Designing a minibinder for a Flavobacteriales NUDIX domain-containing protein

The binder covers a surface running from a pocket lined by strands and loops, past several tyrosines, to a hydrophobic patch near the target's N-terminus. The target is a NUDIX domain-containing protein from Flavobacteriales. The 66-residue binder puts its opening loop in the pocket and its helix across the patch.

Target sequence: MKQMRFCPQCGNKSLRWDGEKKWDCPDCDFVLFHNCAAAVAVVVKCGEEILLTRRNQEPCKGKLDLAGGFSDPGESAEETCARELREELKLEAAPGDFKILCTMHNVYHYKGIDYNTLDIFFELNLAEKPDFTLAEEEIGEVLWLKKSEIKPEEIAFESQKKFFREYLAQ

Starting binder: GWYGRMRRVKLRIRMRNAKGETKTLEYEFDDPMPEQHIRFLVLEIVQNAAEQFGAESAEVEVEIED

In silico complex, binder last:
Amino acid sequence: MKQMRFCPQCGNKSLRWDGEKKWDCPDCDFVLFHNCAAAVAVVVKCGEEILLTRRNQEPCKGKLDLAGGFSDPGESAEETCARELREELKLEAAPGDFKILCTMHNVYHYKGIDYNTLDIFFELNLAEKPDFTLAEEEIGEVLWLKKSEIKPEEIAFESQKKFFREYLAQ
Amino acid sequence: GWYGRMRRVKLRIRMRNAKGETKTLEYEFDDPMPEQHIRFLVLEIVQNAAEQFGAESAEVEVEIED
């Protein structure tokens, strides 16, 4: 009985956790899978410099971030990369322009919930530095940094910090 | 960057206890998680409210907007 929750479809206190992957309701057809959230992060490079953005909103306002975000339904990870760069920087790139670097599991704690995320890191190489148009509510400034200038402790999120520690060691 | 895209969540919970008494709670908040993952938070909110009221049933209405 301590495992039972209220079903959001029928309202009965019959929603059960299977111990691994889903809630389901035996009184109706409701099912909710506990899936990971898919997130992308893009290392945008021009020559030896890497694009970082300074966050202008919580969480981690004032810390450095990679361009990216969560995938929407119906998107490949590469399509998410293209959409996020267009939204944040007005930078046009085709999904085929992004190269996968690695993936990481992350646990994000938010409002008392631990969310599992699958973080997928990509590279995008630019021949020249573009003039960016920023989503100013989200991004306060753009920085082009060499590896020697990047301090992992100034990076906003733990999986990105871990990514940079490994990346900078190369 | 991550968590930059906020979604508006509107949540109504209509509860009934064993005595037939009813209570309705309404919540409105912003959340950066994808829609499916916001539903994990909704389950937790409903459970906490229902425990405080002593509910035997809880009807839930959720609206998530960009």

All structures and binding changes here are computed, not measured in the lab. Each mutant is made from the best design so far, called the reference, and its swaps are kept only if it improves on that design.

1. Is the G1T mutant worse at binding than the starting design? Prediction: no, it's better. The binder's first residue keeps its backbone hydrogen bonds to target G68 and E88, and now has a side chain resting against target D65 and I139. Threonine probably fills space that glycine leaves empty. This mutant becomes the reference.

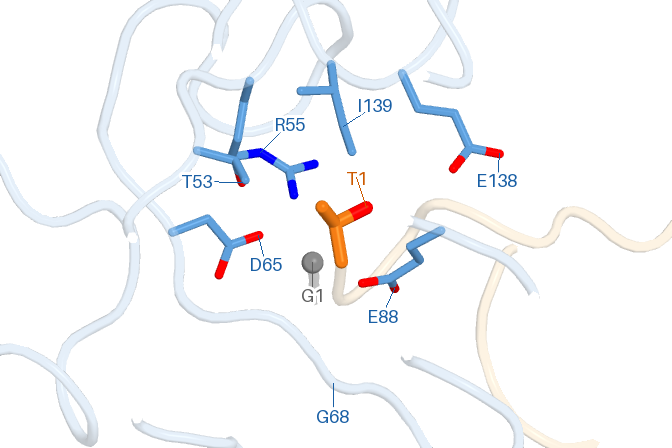
G1T, with the old residue gray, the new one orange, and target residues including D65, G68, E88 and I139 blue. These views use one predicted model apiece and draw its polar contacts as dashes; only those that persist from model to model count as bonds in the text.

2. Do G4S and E44R reduce how well the binder holds the target? Prediction: no, the hold becomes firmer. In the opening loop, S4 hydrogen-bonds to target Q57 and E138, which glycine only brushes. On the helix, R44 stays against target I113, leaves M4 and hydrogen-bonds to the backbone of G112. Either swap could supply the gain, and both join G1T in the reference.

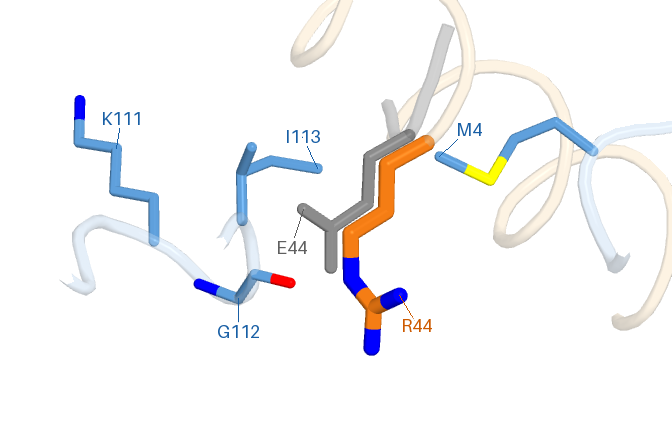
E44R beside target M4, K111, G112 and I113.

3. If you introduce R39F and V60I, does binding go down? Prediction: yes, it drops. On the helix, F39 reaches target P8, F30 and L32, where arginine only grazes L32. In the third strand, I60 meets target P8 as valine does. The cost may lie in the pocket, where binder T1 loses target D65 and binder W2 loses target V40.

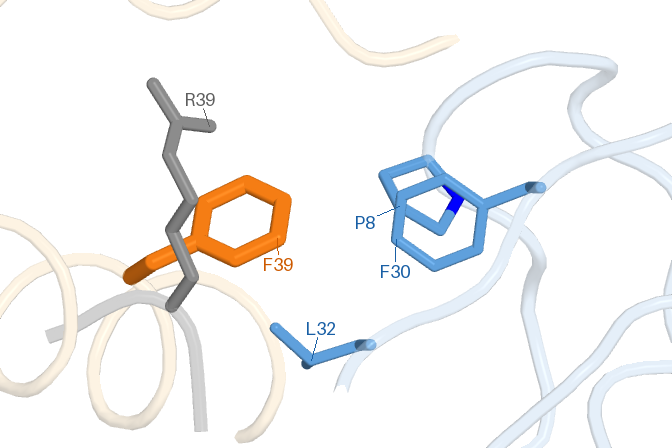
R39F beside target P8, F30 and L32.

4. Would you expect T1L to loosen the binder's hold? Prediction: yes, it loosens greatly. Leucine lies against target D65, A67 and E88, but gives up the hydrogen bonds threonine makes to G68, E88 and E138. With threonine ahead of both glycine and leucine, this site seems to suit a small polar side chain.

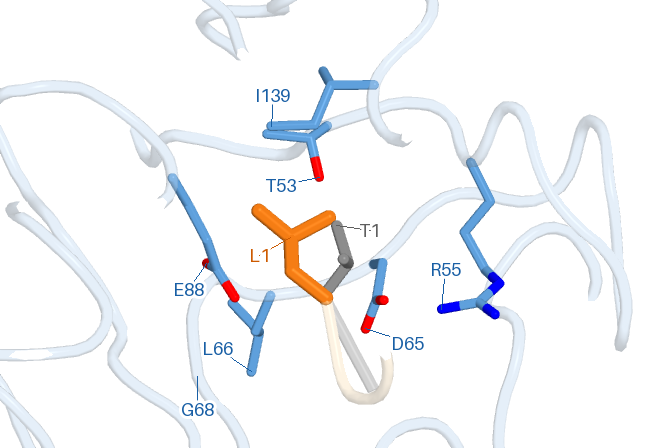
T1L among target D65, G68, E88 and I139.

5. Do L43F and A55T undermine what the reference does well? Prediction: yes, severely. In the reference, helix residue L43 nestles among target M4, P8, L15, W23 and L32, while loop residue A55 touches target F6. The mutant cannot be placed reliably on the target, so crowding by either larger side chain is only a guess.

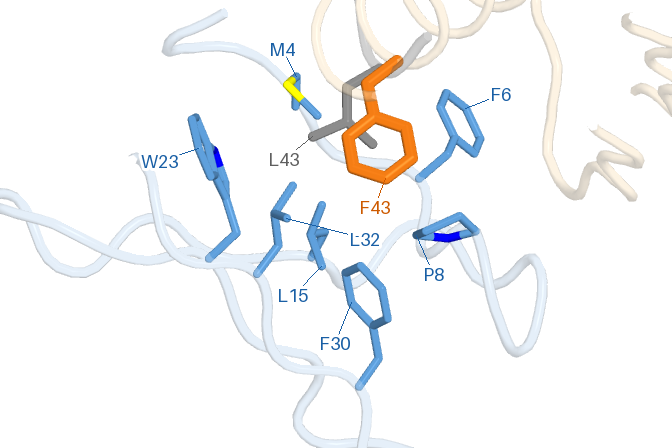
L43F among target M4, P8, L15, W23 and L32.

6. What is your best estimate: do R7Y and A50W strengthen, weaken or preserve binding? Prediction: they weaken it greatly. Beforehand, R7 in the first strand hardly reaches target D72, and helix residue A50 sits against target F6. Tryptophan may be too bulky there, but the modelled complex is too uncertain to reveal new contacts.

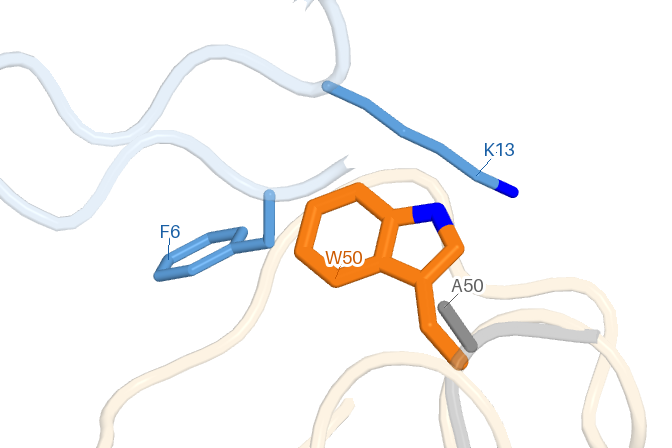
A50W beside target F6 and K13.

7. Is the mutant with D31Y and Q47D worse at binding than the reference? Prediction: yes, far worse. In the second strand, Y31 turns a glancing contact with target Y110 into packing and hydrogen bonds with Y110 and Y115. On the helix, D47 gains a salt bridge to target R5 but loses Q3 and F6. Binder M33 also leaves target Y108, so lost packing may outweigh the new bonds.

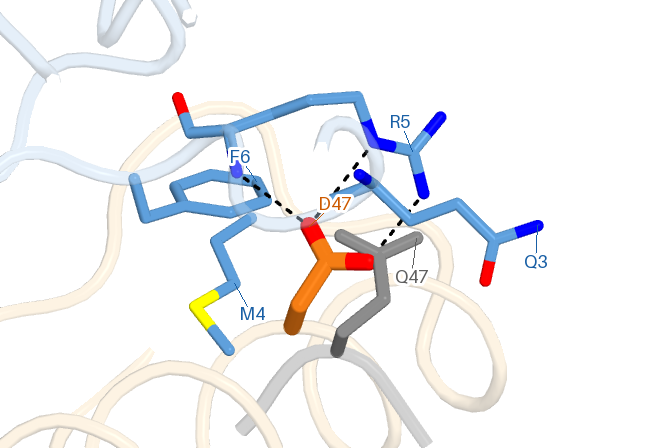
Q47D beside target Q3, M4, R5 and F6.

8. Does F40R reduce how well the binder holds on? Prediction: yes, the hold is reduced. This helix phenylalanine lies among target W23, L32, F33, H34 and Y115. Arginine adds a hydrogen bond to H34 but loses L32 and F33, suggesting that this largely aromatic hollow prefers a nonpolar ring to a charged chain.

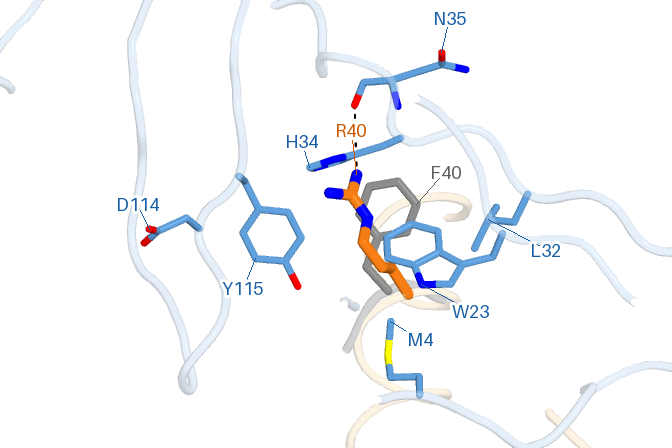
F40R among target W23, L32, H34 and Y115.

9. If you make F40L and Q47N, does binding fall? Prediction: yes, sharply. On the helix, L40 keeps target W23 and L32 but trades F33, H34 and Y115 for M1 and I113. N47 loses target Q3 and adds a hydrogen bond to the backbone of F6. Losing the ring is a plausible cause, though the swaps are not tested separately.

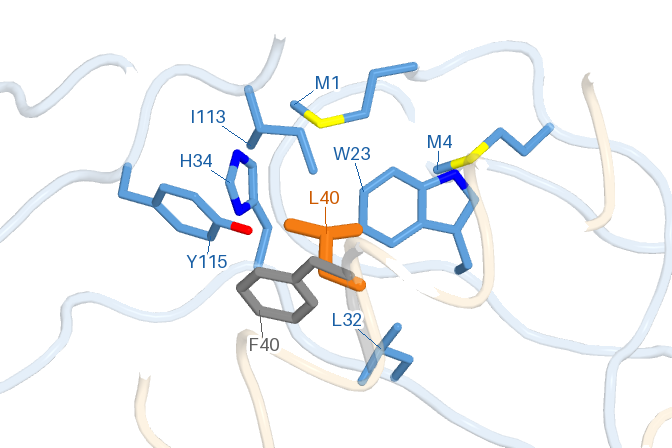
F40L among target M1, W23, L32 and I113.

10. Would you expect V46F to loosen the hold? Prediction: yes, by a wide margin. This helix position keeps target F6 and adds P8, yet binder T1 loses target I139 and binder W2 loses target V40. The larger ring may shift the binder enough to disturb its opening loop.

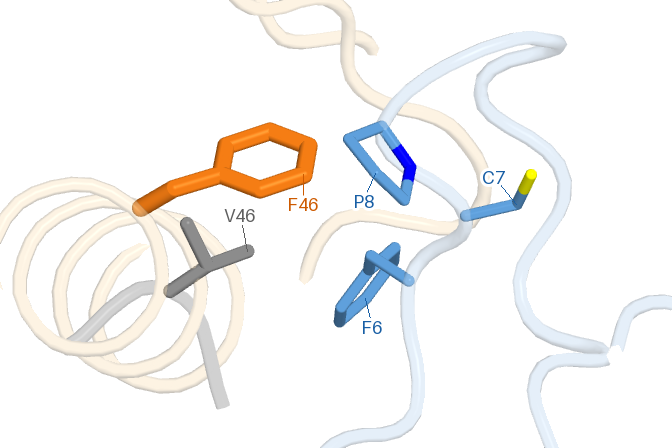
V46F beside target F6, C7 and P8.

11. Does A58T undermine the reference's grip? Prediction: yes, badly. In the third strand, threonine keeps alanine's packing against target F6 and its backbone hydrogen bond with G11, so local contacts do not explain the drop. Farther away, binder T1 and S4 lose their hydrogen bonds to target E138.

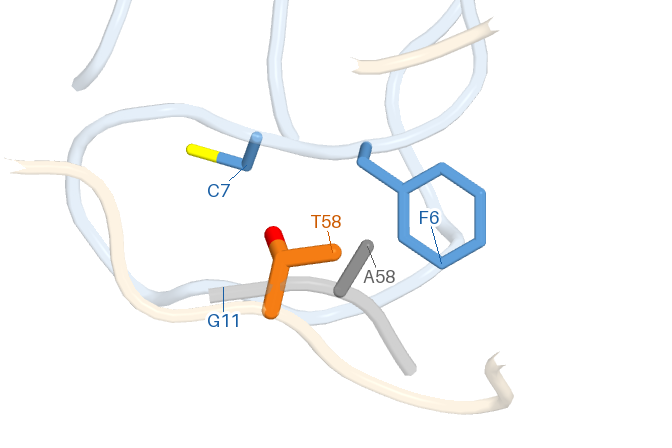
A58T beside target F6, C7 and G11.

12. By your estimate, does Q36I strengthen, weaken or preserve binding? Prediction: it weakens it. Early in the helix, glutamine skims target L32 and F33, whereas isoleucine leans on A37. This may unsettle its neighbours, since binder H37 loses its hydrogen bond to target A37 and binder M33 leaves target F70.

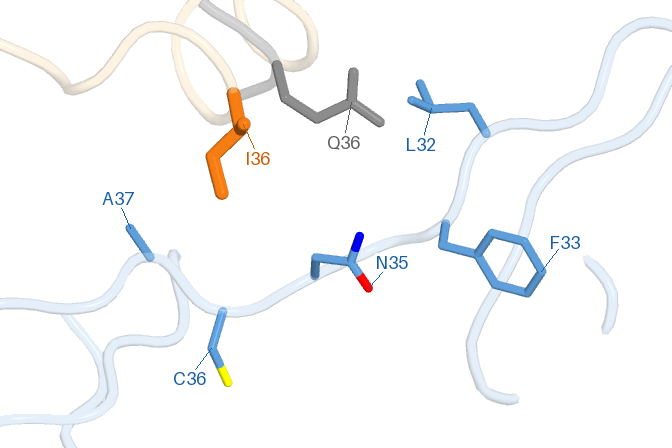
Q36I beside target L32, F33 and A37.

13. Does the mutant with M33Y and F40N bind worse than the reference? Prediction: yes, much worse. In the loop before the helix, Y33 keeps target F70, Y108 and Y115 and adds Y110. N40 hydrogen-bonds to target W23 and F33 but retains packing only with L32. Polar bonds seem a poor substitute for the ring, although M33Y may contribute.

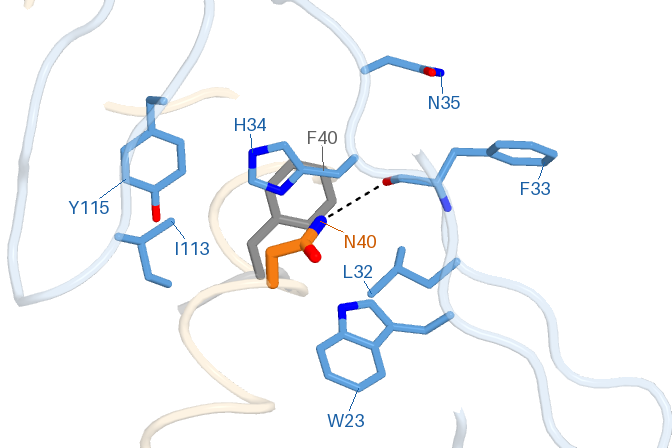
F40N among target W23, L32, F33 and H34.

14. Does P32L reduce the binder's hold on the target? Prediction: yes, the hold weakens. Proline in this loop touches target Y110, while leucine also reaches F70 and Y108 and makes a backbone hydrogen bond to Y110. However, binder T1 loses target I139 and binder W2 loses target V40. Proline's rigidity may matter more than the extra contact.

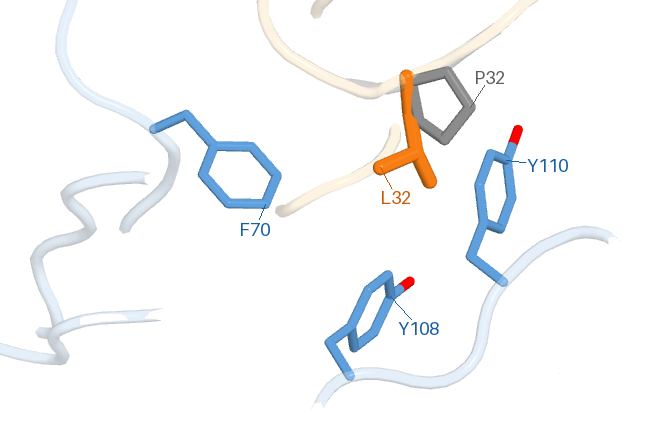
P32L beside target F70, Y108 and Y110.

15. If you introduce R7E and L41K, does binding go down? Prediction: yes, steeply. Strand position 7 loses its faint contact with target D72. On the helix, K41 keeps target I113 but replaces leucine's packing against target K111 with a nearby like charge. Repulsion there is a plausible contributor.

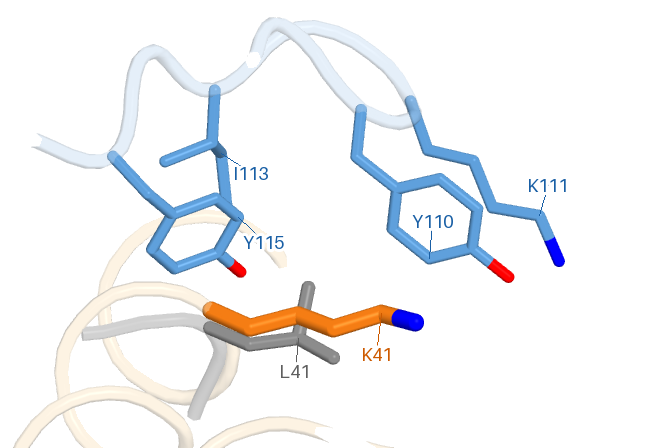
L41K beside target K111 and I113.

16. Would you expect H37F and L41D to loosen the hold? Prediction: yes, it loosens. On the helix, F37 adds packing against target F70 and a backbone hydrogen bond to Y115, but cannot make histidine's bonds to the backbone of target N35 and A37. D41 scarcely reaches target K111 and I113, which leucine covers. Either loss could matter.

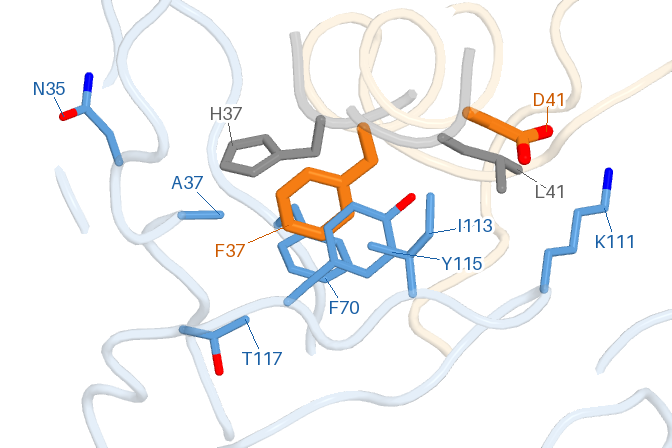
H37F and L41D among target N35, A37, F70, K111 and I113.

The best design overall is mutant 2, carrying G1T, G4S and E44R. It is predicted to bind far better than the start, with a confidently modelled interface.

Final binder: TWYSRMRRVKLRIRMRNAKGETKTLEYEFDDPMPEQHIRFLVLRIVQNAAEQFGAESAEVEVEIED

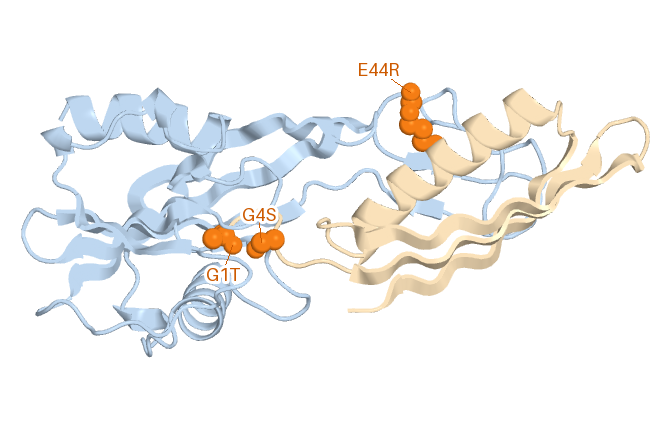
The final complex, with the target pale blue, the binder pale orange and the side chains changed from the start as orange spheres.

What does this target want from a binder? At the pocket, the predictions favor small, polar threonine at binder position 1, followed by the aromatic W2 and Y3, which are well embedded but never varied. They also favor S4 and R44 as a pair, each offering hydrogen bonding.

Along the rest of the binder, they favor rigid P32, polar Q36 and aromatic F40. Paired swaps suggest, less firmly, keeping hydrogen-bonding H37 and Q47 and aliphatic L41 and L43. The predictions argue against leucine at position 1, charge at 40 or 41, and extra bulk at V46 and A58, which face target F6. A new local contact is worth checking against the whole interface, because here it often comes with losses in the pocket and weaker predicted binding.